The starting design is a helical minibinder of 80 residues, modelled against a DUF433 domain-containing protein.

Target sequence: MKIQVKHPYITVKQGICGGRPVVKGTRIPVWAIIGYYKKLNYPIEEILKQLPELSPAQIYDAFSFYYDHQKEIEEEIELNSDEGHWKKQPLRDEN

Starting binder sequence: DEEEIREASRAARENPLDREAVRRFVRIAERFGFDGRLRRLLRAYERARRTGDREAALDAVAQYAIGFVYLAKIERRRSQ

Computed backbone of the complex, before any changes:
Amino acid sequence: MKIQVKHPYITVKQGICGGRPVVKGTRIPVWAIIGYYKKLNYPIEEILKQLPELSPAQIYDAFSFYYDHQKEIEEEIELNSDEGHWKKQPLRDEN
Amino acid sequence: DEEEIREASRAARENPLDREAVRRFVRIAERFGFDGRLRRLLRAYERARRTGDREAALDAVAQYAIGFVYLAKIERRRSQ
């Protein structure tokens, strides 16, 4: 019953990355890792150079998570690859 | 250059409550053309610190640091 360890390095936590999946113990979202691979064509070793706080195990687990949740992660990648999306994020100083 | 902003981004991500690390990232990013969005990040960050919403400030710094480095690489690739 306690062998459910599908994605041991990935977590969802309220208040971290808007509740989107991140590498446990970091604020690095799965979408960024996959975006480096799919949009920038970075091999794993280059992703490690860009995000040196990660281990290969964490990166491969992010890929495993991605393939279990492709639609959601791909939508995040598209949004964050779009400069217009960044202009729409709430950076406003409102009370 | 690109490596400089990456390292400044990493420093801000790892030390998001360090006001100087965050301001350094903003200044460097502005030299590479990420000006208005990063200034709004700094204002949102300072307001979050002042009101005690530290997790929102941490998340704002981390998300924008990661996202801006990523978007910068996307835009450079599109320019080639």

The binder's fourth helix makes most of the contact. Near its start, Glu55 and Asp59 form salt bridges with the target's loop residue Arg27. Further along, the binder's Tyr70 lies against a target helix carrying Trp31, Gly35 and Leu40, while the binder's third helix reaches target Trp86 and the tail beyond it.

All structures and binding effects described here, however plausible, are computed predictions and have not been measured. Every replacement is in the binder, and each mutant is compared with the reference, the best design so far.

## Mutant 1

What happens with p.Arg37Glu, p.Leu41Ile and p.Ile66Leu together? In the third helix, Arg37 rests on target Trp86 and Leu41 has no steady contact. In the fourth, Ile66 touches target Ile28 and Pro29.

Result: The mutant is predicted to bind worse, so the starting design remains the reference. Glu37 only grazes Trp86, Ile41 makes no steady contact, and Leu66 meets target Pro29 and Ala32. Reduced packing on Trp86 may contribute, but no replacement is isolated.

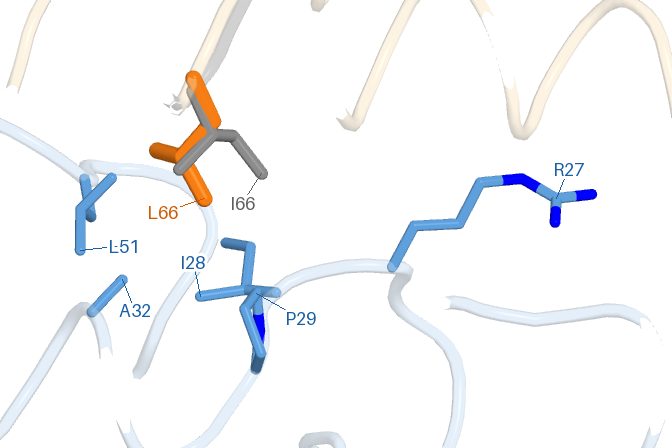
Replacement p.Ile66Leu near target Ile28, Pro29 and Ala32, with the old side chain gray, the new one orange and target residues blue. The close-ups each come from a single predicted structure, whose polar contacts are dashed; a bond that most other predictions lack is treated as absent in the text.

## Mutant 2

How does the fourth helix respond to p.Gly67Arg and p.Ile74Leu? Gly67 is barely in contact with target Trp31 and Trp86, and Ile74 leans on target Leu40.

Result: The pair is expected to help, and this mutant becomes the reference. Arg67 hydrogen-bonds to target Asn80, while Leu74 touches both Leu40 and target Ser81. A long side chain probably bridges a gap that glycine leaves open, though either replacement could supply the gain.

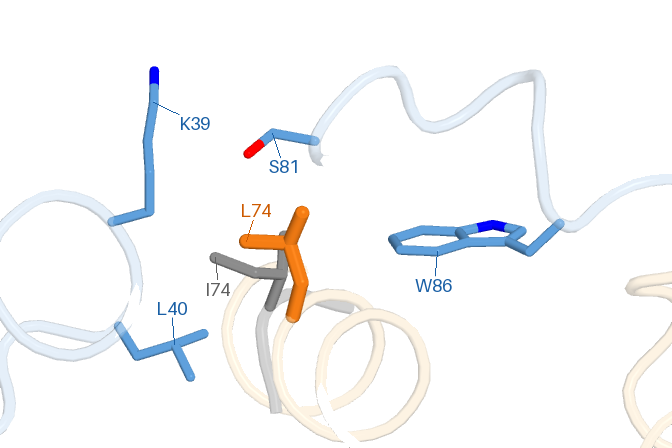
Replacement p.Ile74Leu beside target Leu40 and Ser81.

## Mutant 3

What follows from p.Tyr70Pro with p.Leu74Tyr? Tyr70 covers target Trp31, Gly35, Tyr36, Leu40 and Asn80 and hydrogen-bonds to target Ser81. Leu74 sits against Leu40 and Ser81.

Result: Predicted binding is far worse, and both are discarded. The model cannot place this binder with confidence, so its contacts are unknown. Proline removes the ring and tends to disrupt helices, a likely cause, though the bulkier Tyr74 may also interfere.

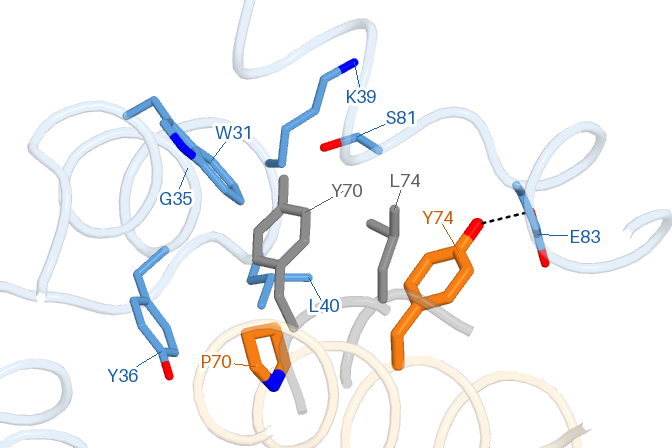
Replacements p.Tyr70Pro and p.Leu74Tyr with target Trp31, Tyr36, Leu40 and Ser81.

## Mutant 4

Do p.Arg37His and p.Lys73Val make a difference? Arg37 now hydrogen-bonds to target His85. Lys73, in the fourth helix, lies along target Tyr36, Leu40 and Tyr42 and hydrogen-bonds to target Gln50.

Result: Predicted binding is about the same, and the reference stays. His37 brushes target Trp86 and Gln89, and Val73 keeps Leu40 and Tyr42. Both hydrogen bonds disappear, perhaps offset by new contacts from the binder's first helix.

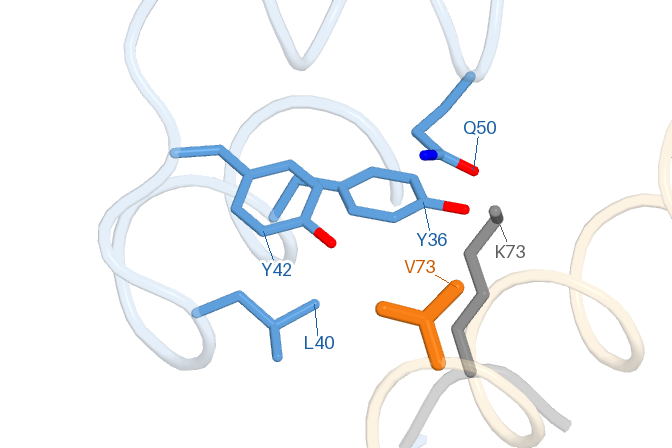
Replacement p.Lys73Val among target Tyr36, Leu40, Tyr42 and Gln50.

## Mutant 5

What if p.Arg37His comes with p.Phe34Val instead? Arg37 holds target His85, while Phe34, in the loop before the third helix, hardly reaches target Trp86.

Result: No clear change in binding is predicted, and neither is kept. Val34 meets target Leu91, and His37 only skims target Asn80. The binder's Asp35 and Phe68 pick up Trp86, which may compensate for losing His85.

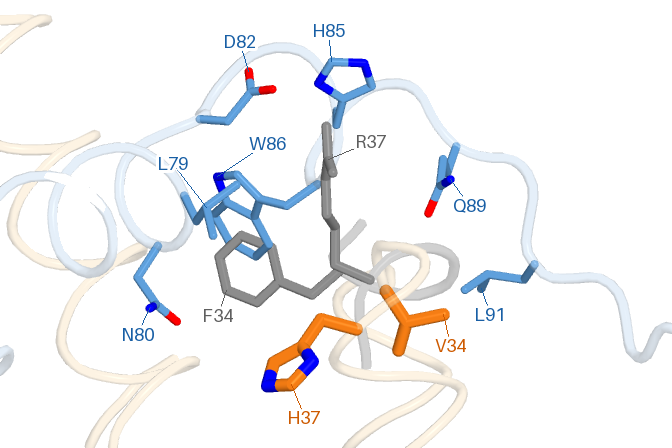
Replacements p.Phe34Val and p.Arg37His near target Asn80, His85, Trp86 and Leu91.

## Mutant 6

What does p.Ile66Thr do alone? In the reference, Ile66 rests against target Pro29 and Trp31.

Result: The effect on binding is expected to be neutral, so Ile66 stays. Threonine touches the same residues, suggesting that a smaller, more polar side chain with similar branching serves about as well.

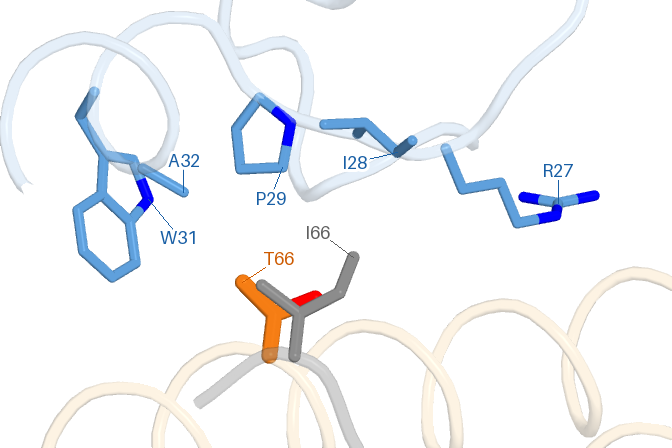
Replacement p.Ile66Thr beside target Pro29 and Trp31.

## Mutant 7

How do p.Phe32Val, p.Leu58Arg and p.Ala62Asp fare? Phe32, in the second helix, has no steady target contact. Leu58 and Ala62, in the fourth, both press on target Arg27.

Result: The mutant is predicted to bind about as well as the reference and is not carried forward. Asp62 forms a salt bridge with Arg27, Arg58 barely meets it, and Val32 grazes target Lys87. The new charge pair may be cancelled by lost leucine packing and an added positive charge nearby.

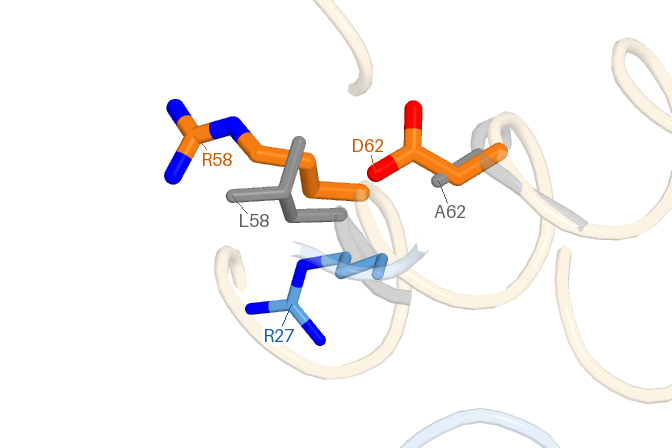
Replacements p.Ala62Asp and p.Leu58Arg around target Arg27.

## Mutant 8

What is the effect of p.Tyr70Phe, which removes only a hydroxyl? Tyr70 spans the target's Trp31 to Leu40 patch, touches target Asn80 and hydrogen-bonds to target Ser81.

Result: This mutant is predicted to bind better and becomes the reference. The pose shifts, and Phe70 packs against target Trp31, Gly35, Lys39, Leu40 and Ser81. The hydrogen bond appears dispensable, and a nonpolar ring may settle more comfortably into this largely hydrophobic patch.

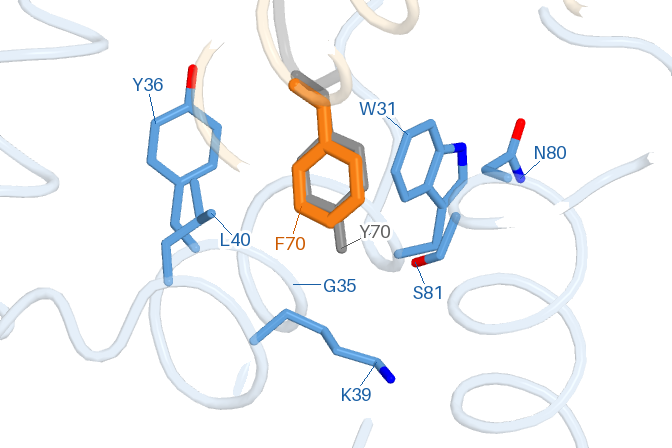
Replacement p.Tyr70Phe among target Trp31, Gly35, Lys39, Leu40 and Ser81.

## Mutant 9

Does p.Gly36Ala matter? Gly36 lies in the loop just before the third helix and has no steady target contact.

Result: Predicted binding is essentially unchanged, and glycine is retained. The pose shifts, but Ala36 also lacks a steady partner, so the added methyl seems to have little to disturb.

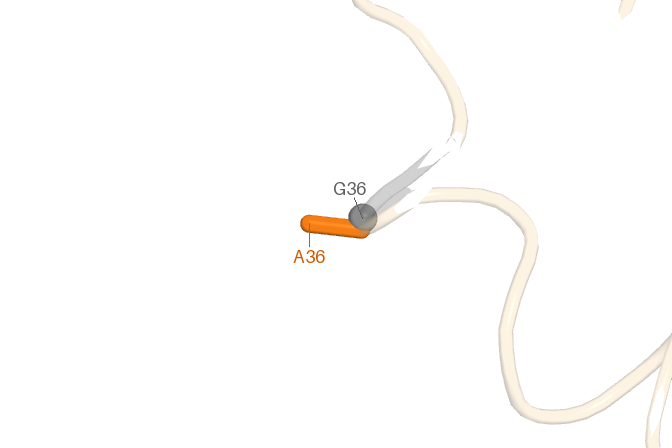
Replacement p.Gly36Ala, with no target residue close enough to be drawn.

## Mutant 10

What about p.Asp59Glu with p.Phe70Leu? Asp59 touches target Ile16, hydrogen-bonds to the backbone of target Cys17 and pairs with target Arg27. Phe70 covers target Trp31, Gly35, Lys39, Leu40 and Ser81.

Result: The combination is expected to hurt greatly and is dropped. In a shifted pose, Glu59 preserves the aspartate's contacts, whereas Leu70 keeps only Leu40 and Ser81. Loss of the broad, flat ring is the likelier cause, although it is not tested alone.

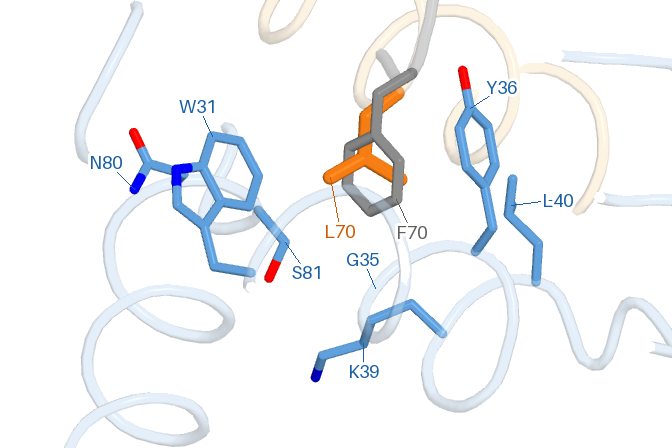
Replacement p.Phe70Leu with target Trp31, Gly35, Lys39, Leu40 and Ser81.

## Mutant 11

What comes of p.Phe34Tyr, p.Gln63Glu and p.Glu75Gln? In the fourth helix, Gln63 touches target Cys17 and hydrogen-bonds to the backbone of target Arg27. Neither Glu75, further along, nor the loop's Phe34 has a steady contact.

Result: Better binding is predicted, and all three enter the reference. The pose shifts: Tyr34 lies on target Trp86 and Lys87, and Gln75 touches target Glu83 and hydrogen-bonds to Lys87. Glu63 only brushes Cys17 and target Gly18.

The binder's Asp35 and Arg37 also gain hydrogen bonds, to target Gln89 and His85 respectively. Removing a negative charge near Glu83 and adding packing on Trp86 could both help, but the credit cannot be divided.

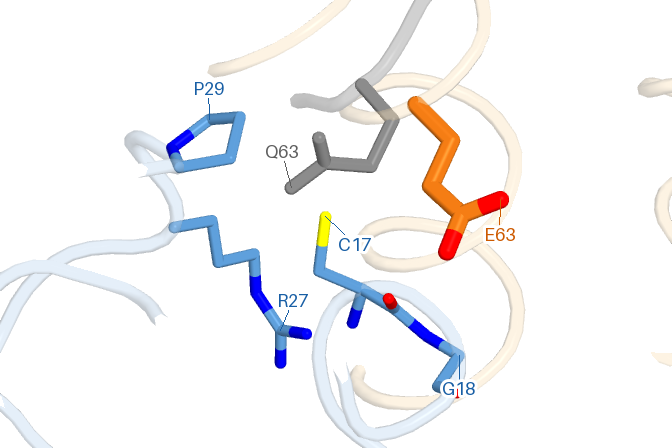
Replacement p.Gln63Glu near target Cys17, Gly18 and Arg27.

## Mutant 12

How does p.Lys73Val behave alongside p.Phe32His? Lys73 touches target Tyr36 and Leu40 and hydrogen-bonds to target Gln50, while Phe32 grazes target Lys87.

Result: The pair is predicted to bind worse, leaving the reference in place. His32 still barely meets Lys87, and Val73 contacts Leu40 and target Tyr42 but loses Tyr36 and Gln50. Since mutant 4 tolerates that loss, the changed pose or the histidine may matter here.

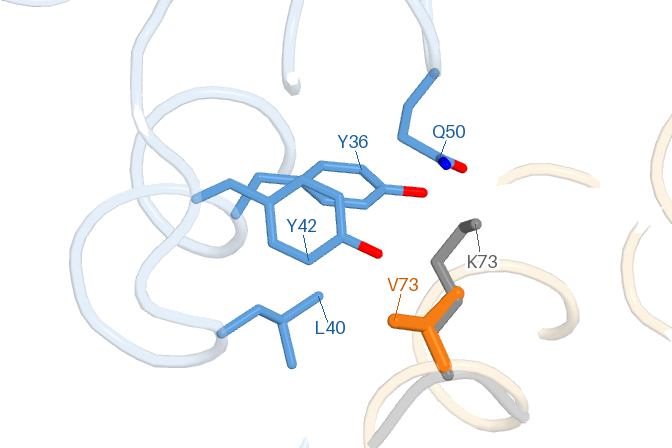
Replacement p.Lys73Val with target Tyr36, Leu40, Tyr42 and Gln50.

## Mutant 13

What do p.Gly36Ala and p.Arg37Leu do together? Gly36 now skims the target from Trp86 to Pro90. Arg37 hydrogen-bonds to target His85, pairs its backbone with target Trp86 and Lys88, packs against Pro90 and forms a salt bridge with target Glu94.

Result: Binding is predicted to be much worse, and neither is kept. Ala36 and Leu37 both contact Trp86, but the arginine's other partners are lost, as is the hold of the binder's Leu38 on Trp86. Either replacement could be upsetting this close fit.

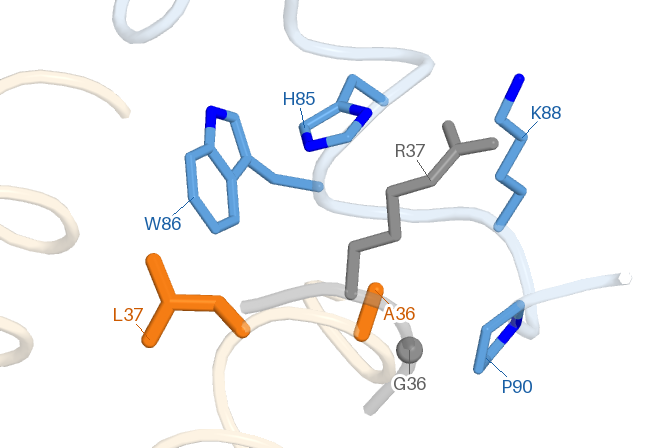
Replacements p.Arg37Leu and p.Gly36Ala near target His85, Trp86, Lys88 and Pro90, with the old binder laid onto the new pose.

## Mutant 14

What if p.Gly36Ala is joined by p.Ile28Val and p.Asp35Asn? Gly36 runs lightly along target Trp86 to Pro90, and its loop neighbour Asp35 hydrogen-bonds to target Gln89. Ile28, in the second helix, has no steady contact.

Result: These are expected to hurt severely and are set aside. Asn35 moves onto target His85 and Trp86, Ala36 grazes His85, and Val28 gains no partner. The binder's Arg37 loses its bonds to the backbones of target His85 and Lys88, suggesting a displaced loop.

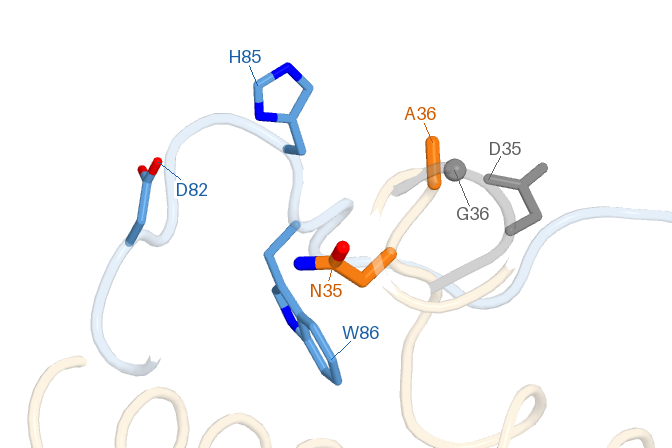
Replacements p.Asp35Asn and p.Gly36Ala near target Asp82, His85 and Trp86, with the old binder laid onto the new pose.

## Mutant 15

What does p.Gly36Ala do alone in this reference? The glycine makes only glancing contact with target Trp86 to Pro90.

Result: The mutant is predicted to bind far worse, so Gly36 stays. Ala36 presses on target Lys88 and Gln89, and the binder's Arg37 again loses its bonds to the backbones of target His85 and Lys88. The methyl tolerated in mutant 9 probably obstructs a close backbone approach now that the loop adjoins the target.

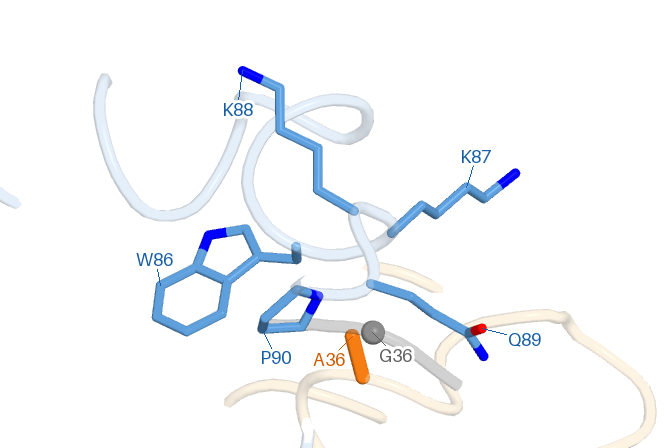
Replacement p.Gly36Ala beside target Trp86, Lys88, Gln89 and Pro90.

## Mutant 16

And p.Arg37Leu alone? Arg37 engages target His85, Trp86, Lys88, Pro90 and Glu94.

Result: A large loss of binding is predicted, and arginine stays. Leu37 keeps only Trp86, while the binder's Asp35 and Leu38 lose their partners. Arginine's reach and polar tip probably organize this region in the current pose. The histidine tolerated in mutants 4 and 5 replaces an arginine that is much less engaged.

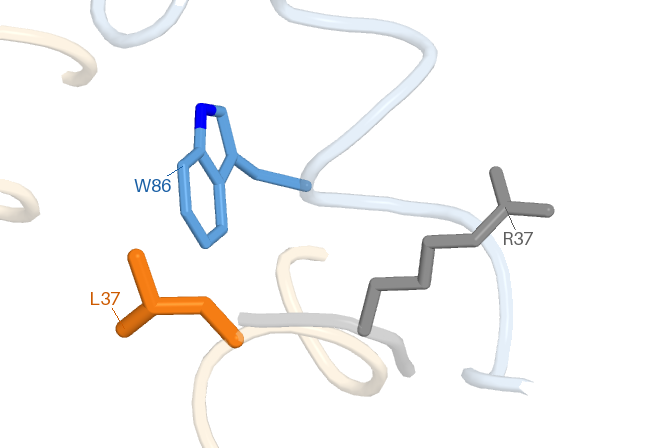
Replacement p.Arg37Leu beside target Trp86, with the old binder laid onto the new pose.

## Mutant 17

How do the aromatic replacements p.Arg37Tyr, p.Ile66Trp and p.Lys73Trp fare? Arg37 holds the target between His85 and Glu94, and Ile66 touches target Ala32. Lys73 contacts target Tyr36, Leu40 and Gln50.

Result: Predicted binding is far worse, and the reference stands. Trp66 spreads across target Ile28, Pro29, Ala32, Tyr36 and Leu51, but Trp73 keeps only Leu40, and Tyr37 only packs on target Trp86 and Gln89. Losing arginine could explain the outcome, so the tryptophans cannot be judged separately.

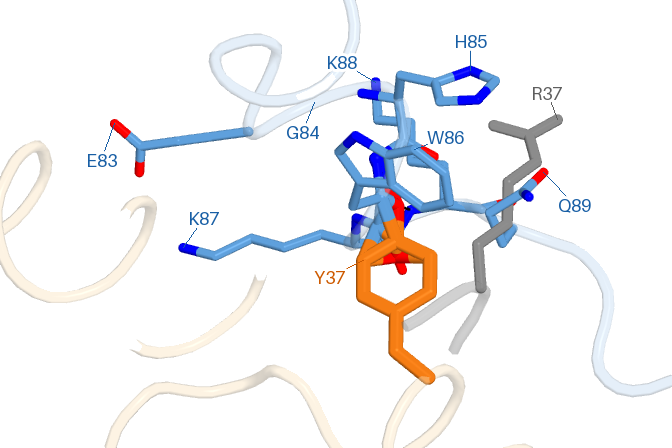
Replacement p.Arg37Tyr near target His85, Trp86, Lys88 and Gln89.

## What the target wants

Mutant 11 is the best design overall. It carries p.Phe34Tyr, p.Gln63Glu, p.Gly67Arg, p.Tyr70Phe, p.Ile74Leu and p.Glu75Gln, and is predicted to bind far better than the start, with a confidently modelled interface.

Final binder sequence: DEEEIREASRAARENPLDREAVRRFVRIAERFGYDGRLRRLLRAYERARRTGDREAALDAVAEYAIRFVFLAKLQRRRSQ

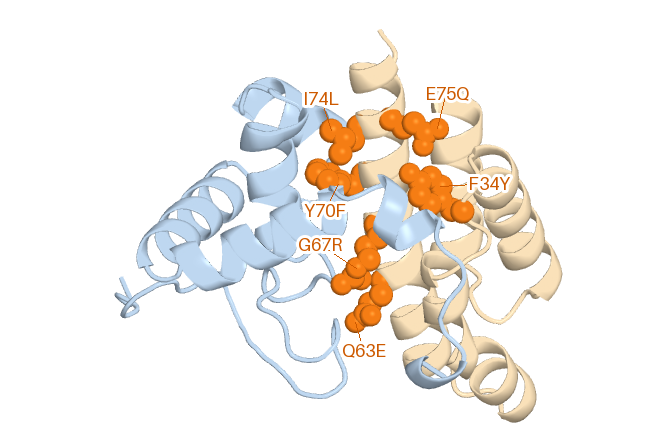
The final complex, with the target pale blue, the binder pale orange and side chains that differ from the start as orange spheres.

The predictions favor an aromatic ring at binder position 70, phenylalanine over tyrosine, on the target patch around Trp31, Gly35 and Leu40. Around it, the binder's Arg67 reaches target Asn80, its Leu71 and Leu74 add nonpolar packing, and its Lys73 reaches target Gln50. Acidic residues at binder positions 55 and 59 pair with target Arg27, though a further acid brings no clear gain in the combination tried.

Along the target's His85 to Glu94 stretch, the predictions favor glycine at binder position 36 and arginine at 37, with the binder's Tyr34 and Leu38 on target Trp86 and its neutral Gln75 beside target Glu83. Once the loop sits this close, they argue against even alanine at 36 or leucine at 37. Proline or leucine at 70 also looks best avoided, although each is tested only alongside another replacement.